# Fitting a minibinder to a bacterial antidote protein

The surface this binder covers is mostly helical, with a nonpolar patch bordered by charged and polar side chains. It belongs to a putative addiction module antidote protein from bacteria. Structures and outcomes here are all computed, so every change in binding is a prediction, not a measurement.

Target sequence: MNKRNPAASHEAEMIKDFRSRPRRAAAYLNAALEIACEQNDPSLLLSALATVARARGMSKVARDATLQRESLHRMLSKKGNPQWRSLFRVLRALDLRPRIDAA

Starting binder, 72 residues: DSEVRVRIYRGSNLLGQTTIRRRSIEELEAAADVLFLQEGINPAEDGVRAEARPEDDPDAPPRHLIAPRLAQ

Folding the sequences together gives this model.
Amino acid sequence: MNKRNPAASHEAEMIKDFRSRPRRAAAYLNAALEIACEQNDPSLLLSALATVARARGMSKVARDATLQRESLHRMLSKKGNPQWRSLFRVLRALDLRPRIDAA
Amino acid sequence: DSEVRVRIYRGSNLLGQTTIRRRSIEELEAAADVLFLQEGINPAEDGVRAEARPEDDPDAPPRHLIAPRLAQ
């Protein structure tokens, strides 16, 4: 029970779900991206990627993206501002293929 | 392209909302999860709920997004 951060136990349940249901993780990322666009807040996508990366394993994702684990953690933090090339490597490490829709 | 307003509440208190394009129930539930984490809310807490309404029909009955949790 996490009395200091009531959403933390929910995030842990989401991570378990993402491990068994990869389509759920993709749906979460697509929702986060759409909300990030609606709110003009790209940090929502970074936070969602951090949750999905934790489900995959941060050390594994960092290795697959050719990043140090600390660098991956920092770039996906709320204050992160990754270069596009770094973000692209993370997307590839997560087996994601982004799509652009017109508004 | 229809838009859907997703809102989260505690009782009658609006905690957060967003607009996304019309989506499957799974994707709308994912949007609620984004809002719960953004607002720091555990949906298992009493009185917490999420709902979706078409943006173009404010009189439509809401679609409830918090499904019963399945046993682990």

The binder lays its first helix across target M14, Y28, A31, A32 and I35. Its second strand runs beside target E34 and E38, and the loop after the helix reaches target P6 and H10. Edits always refer to the binder, and each design is built from, and compared with, the best design so far.

## The binder's helix and neighboring strand

The first design is L37→V + N42→S. Binder L37 rests against target E11 and M14, while N42 hydrogen-bonds to target S9 and the P6 backbone. Predicted affinity is about the same, and the starting design stays. The valine keeps M14 and the serine still touches P6 without those bonds, so the lost contacts seem dispensable.

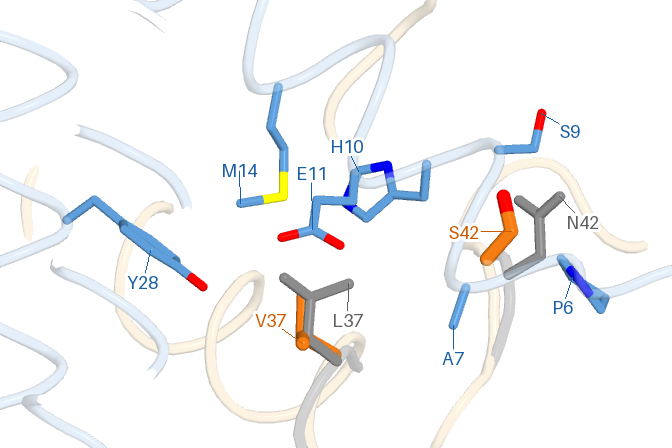
L37→V + N42→S near target P6, S9, E11 and M14, with old side chains gray, new ones orange and target residues blue. Dashes in these pictures mark polar contacts in a single prediction; a bond that most other predictions lack is treated as absent in the text.

Next comes V34→F + F36→L. Binder V34 nestles among target Y28, A31, A32 and I35, whereas F36 only grazes target A7 and H10. This design is expected to be a weaker binder. The new ring reaches target L44 and A48 but leaves A31, and binder Q38 loses its bond to target Q39. Extra bulk may disturb the fit, though the leucine, just brushing H10, could also contribute.

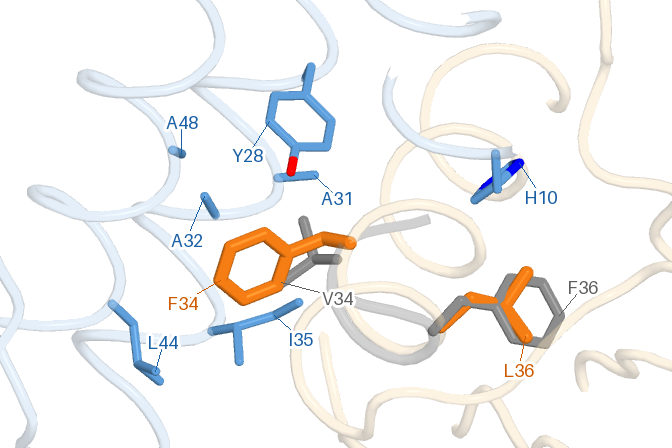
V34→F + F36→L beside target H10, Y28, A31, I35 and L44.

T18→I + I20→V + V34→F combines that ring with strand edits. Binder T18 touches target I35 and hydrogen-bonds to target E38, and I20 leans on target E34. Predicted affinity is far lower. Isoleucine cannot make the threonine's bond, and binder Q38 loses target Q39 and L44. Both phenylalanine designs displace that glutamine's bond, which suggests crowding.

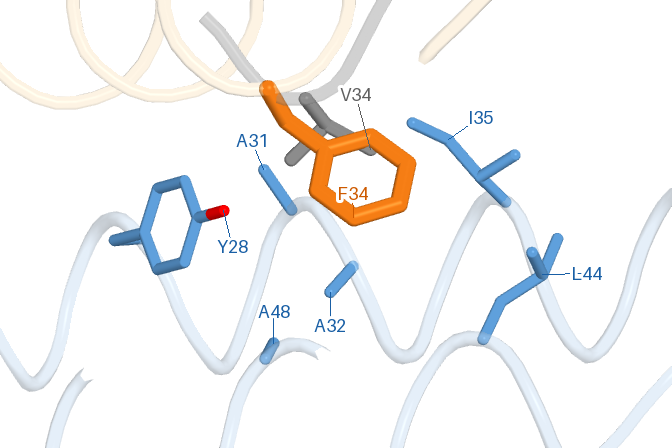
V34→F among target Y28, A31, A32, I35 and L44.

In T18→A + L37→V + I41→L, the old threonine contacts target I35 and E38, the leucine meets target E11 and M14, and the isoleucine skims target A7. Predicted affinity is higher, and all three edits are carried forward. Binder A18 keeps I35, V37 keeps M14 and L41 brushes A7 and H10. A backbone hydrogen bond appears between binder T19 and target E38, perhaps because a smaller residue 18 lets the strand settle closer.

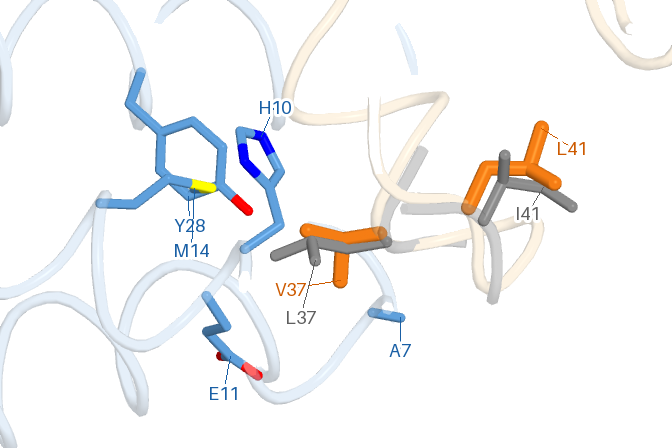
L37→V + I41→L near target A7, H10, E11 and M14.

V34→I + F36→T alters the valine in the nonpolar patch and the phenylalanine now grazing target H10. The result is expected to be a much weaker binder. Isoleucine keeps the valine's partners and threonine sits against H10, so the contacts do not explain the loss. Tight space at 34, or threonine's poor helix propensity, might.

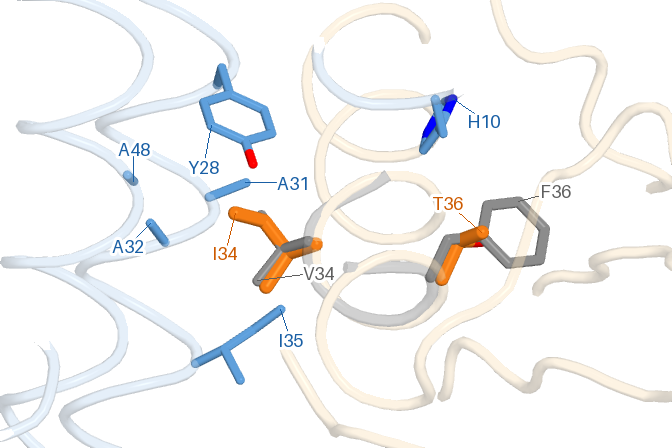
V34→I + F36→T beside target H10, Y28, A31, A32 and I35.

## Polar contacts around the helix

The next design is R22→K + A31→L + D33→Q. Binder R22 has no steady partner, and binder A31 lightly touches target A31 and I35. Binder D33 hydrogen-bonds to target H10, lies against M14 and Y28, and forms a salt bridge with R24. Predicted affinity is much lower. Neutral glutamine keeps all but the salt bridge, the leucine presses on the alanine's partners, and the lysine skims target D101. The strand-side backbone bonds to target E34 and E38 vanish. Lost charge pairing and a wedging leucine are both plausible causes.

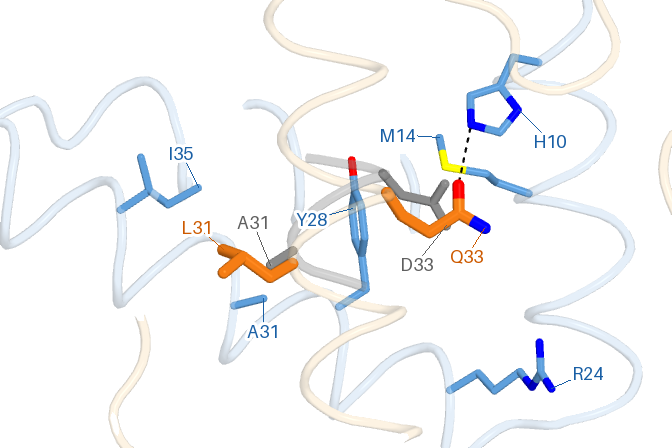
A31→L + D33→Q near target H10, R24, Y28, A31 and I35.

Q38→R + N42→S replaces a glutamine that bonds to target Q39 and touches L44, and an asparagine that bonds to the target P6 backbone and touches H10. This is expected to be a stronger binder, and it becomes the best design so far. Arginine keeps both partners, and serine touches P6 and H10. Binder Q17 gains a backbone bond to Q39 as T19 loses its own. Positive charge may suit the nearby acidic target E38 and D41, although neither edit is tested alone.

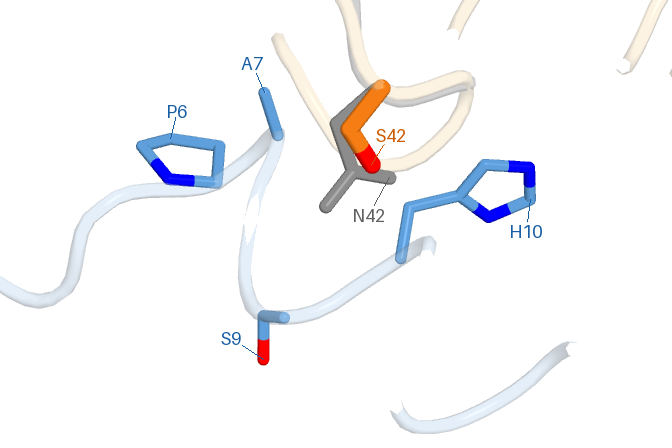
N42→S beside target P6, A7, S9 and H10.

With R21→Q + V34→E, the edits fall on the valine in the nonpolar patch and on an arginine that pairs with target E34 and D101. Predicted affinity is far lower, and the complex cannot be modelled with confidence. Burying a charge while removing salt bridges is a likely explanation.

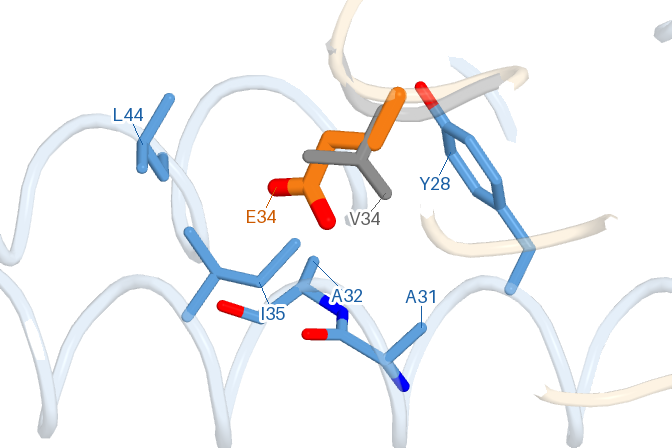
V34→E, laid onto the earlier design's pose, among target Y28, A31, A32, I35 and L44.

A31→H + G40→F enlarges two residues with only faint contacts, the alanine with target A31 and I35 and the glycine with target A7. Predicted affinity is essentially unchanged, and neither edit is kept. Histidine meets the alanine's partners more fully and bonds to target E34, while phenylalanine still only skims A7. Added contacts need not improve a prediction.

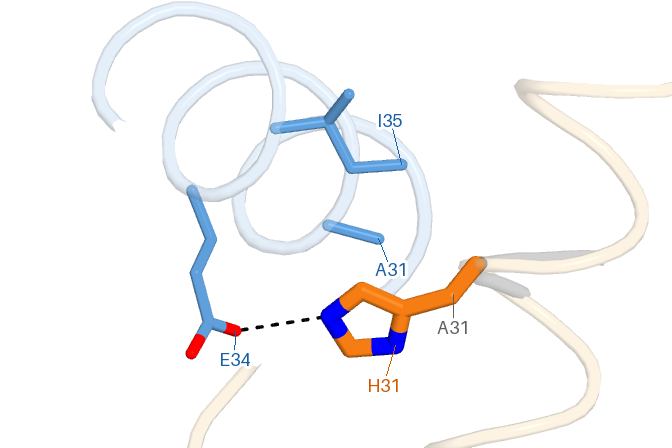
A31→H near target A31, E34 and I35.

## The strand and the ends of the helix

In A18→V + E27→Q, the alanine lies against target I35 and the glutamate brushes target A27 and A31. The design is expected to bind more weakly. Both new residues keep the same partners, leaving no clear explanation, though a branched residue 18 may hold the strand away.

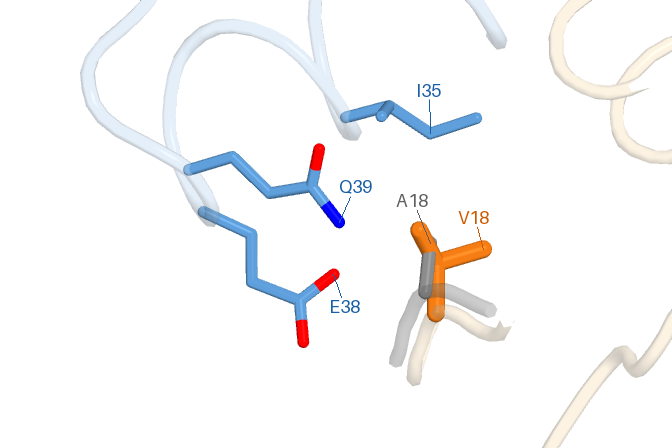
A18→V beside target I35, E38 and Q39.

D1→K + V37→A changes a terminal residue with no steady contact and the valine resting on target M14. Predicted affinity holds about level, so the best design so far stands. Alanine only grazes target M14 and Y28, suggesting that position 37 needs little bulk.

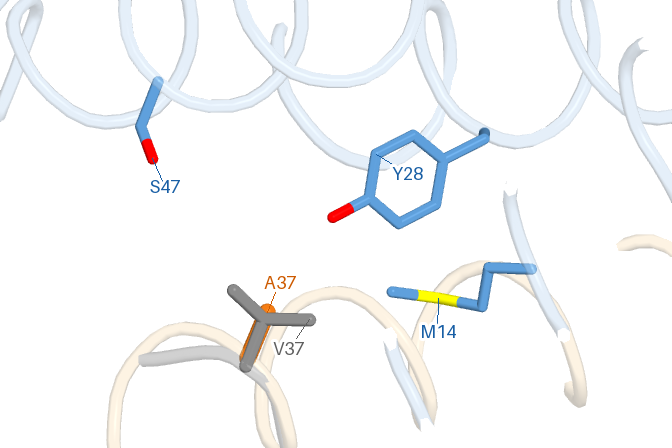
V37→A near target M14, Y28 and S47.

Next is G16→A + E27→A. The glycine has no steady target contact, and the glutamate skims target A27 and A31. Predicted affinity is higher, and both edits are carried forward. The alanines make almost no contact themselves, but binder T19 regains its backbone bond to target E38, E26 meets target A27, and V34 reaches target L44. Binder R23 loses its salt bridge to target E34. Alanine may stiffen the strand relative to glycine and favor the helix, so the benefit could be indirect.

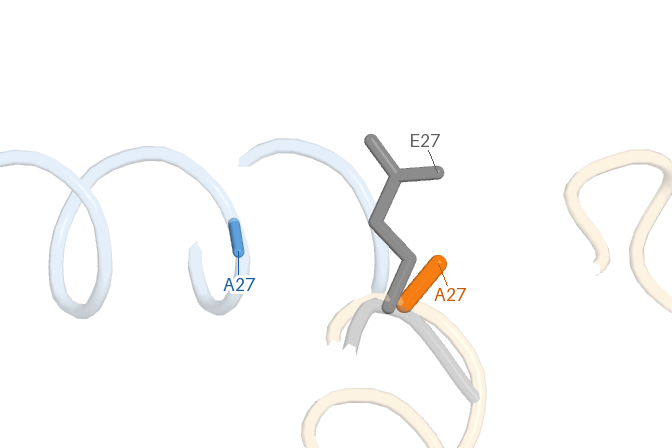
E27→A beside target A27.

I20→R + P68→G replaces the isoleucine leaning on target E34 and a proline with no steady partner. A weaker binder is expected. Arginine touches target A31 and forms a salt bridge with E34, but binder R21 loses its backbone bond to that glutamate. The new charge pair may not repay this, or the glycine, which brushes target R24, may loosen its loop.

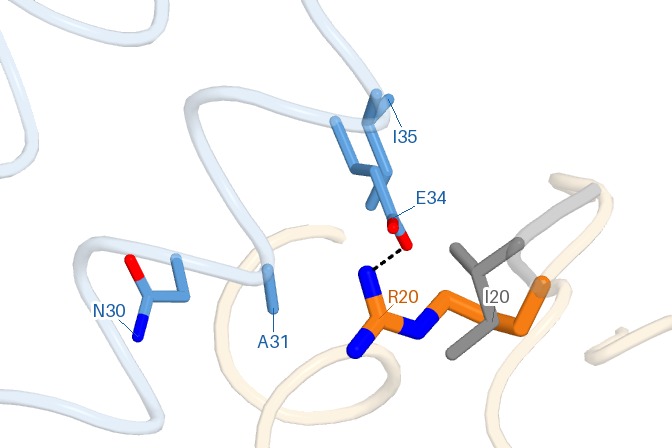
I20→R near target N30, A31, E34 and I35.

For A18→F + F36→N, the old residues sit against target I35 and H10, respectively. Predicted affinity is much lower. The ring still meets I35, but asparagine scarcely reaches H10, and the strand loses its backbone bonds to target E38 and Q39. This fits the idea that bulk at 18 pushes the strand away, though losing F36 may matter too.

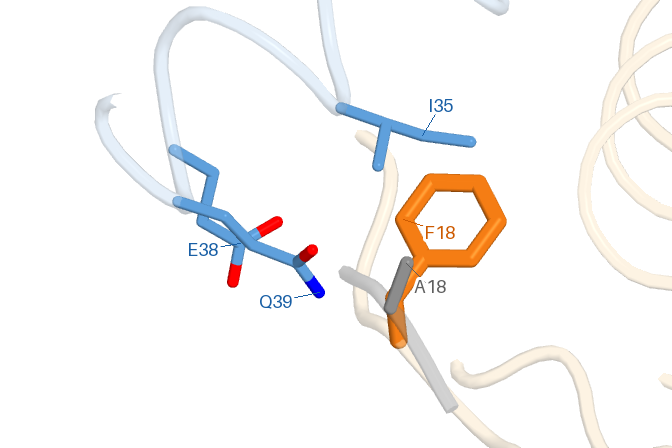
A18→F beside target I35, E38 and Q39.

## From the nonpolar patch to the rim

V34→L + G40→N + S42→A edits the valine enclosed by target Y28, A31, A32, I35 and L44, the glycine near target A7, and the serine now bonded to the target P6 backbone. Predicted affinity is lower. Leucine loses A31 and L44, asparagine merely brushes A7, and alanine touches P6 and H10 without the bond. A poorer fit at 34 would agree with the earlier designs.

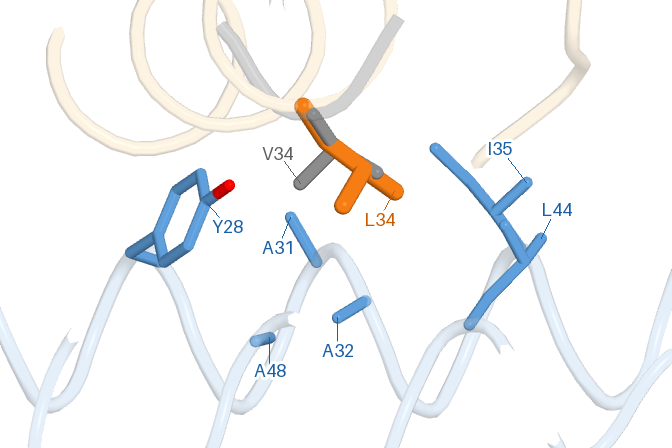
V34→L among target Y28, A31, A32, I35 and L44.

In E26→R + P43→R, the glutamate touches target A27 and has a backbone bond to target R24, while the proline rests on target H10. The design is expected to be a weaker binder. Binder R26 keeps only A27, R43 turns to target E13, and S42 loses its bond to P6. Repulsion from target R23 and R24, or a floppier loop, could be responsible.

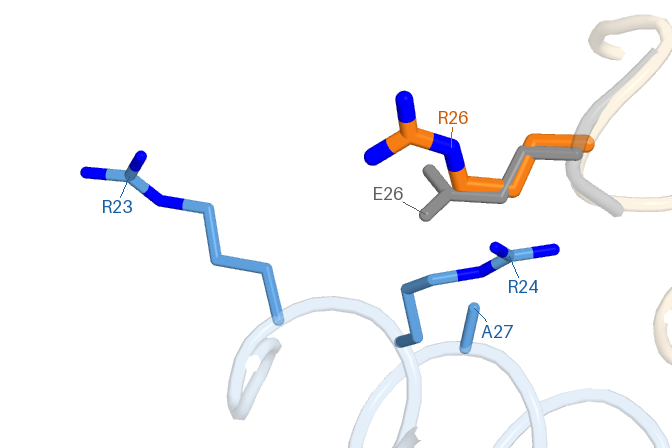
E26→R near target R23, R24 and A27.

T19→V + A71→D changes the threonine with a backbone bond to target E38 and an alanine with no steady contact. Predicted affinity is about the same, and the edits are not kept. Valine lies against E38 without the bond, which suggests that this bond is not essential by itself.

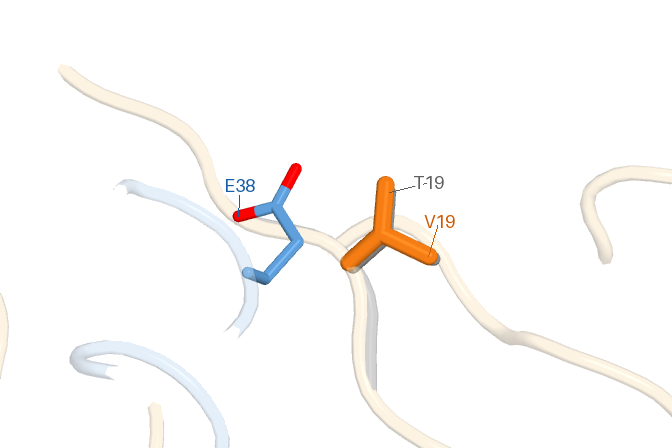
T19→V beside target E38.

## What this target wants from a binder

The best design overall carries G16→A + T18→A + E27→A + L37→V + Q38→R + I41→L + N42→S. Its interface is modelled with confidence, and its predicted affinity is far higher than at the start.

Final binder: DSEVRVRIYRGSNLLAQATIRRRSIEALEAAADVLFVREGLSPAEDGVRAEARPEDDPDAPPRHLIAPRLAQ

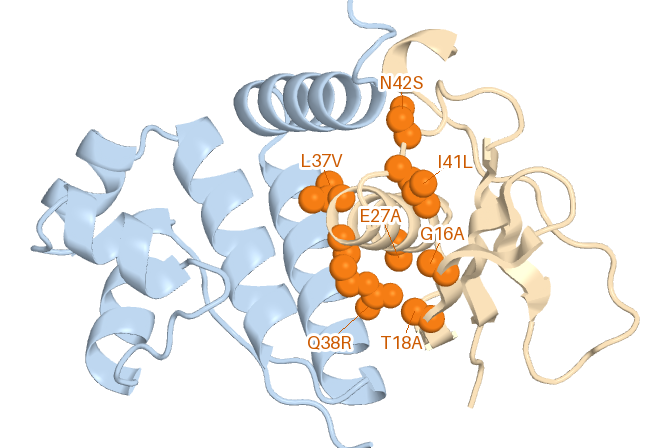
The final complex, with the target pale blue, the binder pale orange and side chains that differ from the start as orange spheres.

Because edits came in groups, these preferences are inferences. At the center, the predictions favor binder V34 in the patch around target Y28 and I35, since every design with a larger or charged residue there fares worse. They also favor keeping binder D33 paired with target R24 and H10, and F36 against H10. Position 37 tolerates smaller nonpolar side chains.

Along the strand, they favor a small residue at binder 18, with I20 and R21 beside target E34 and the backbone close to target E38 and Q39. At the rim, they favor binder A16 with A27, R38 with S42, and keeping E26 and P43. The things to avoid are bulk at 18 or 34, buried charge, and new side-chain contacts that cost the existing backbone fit.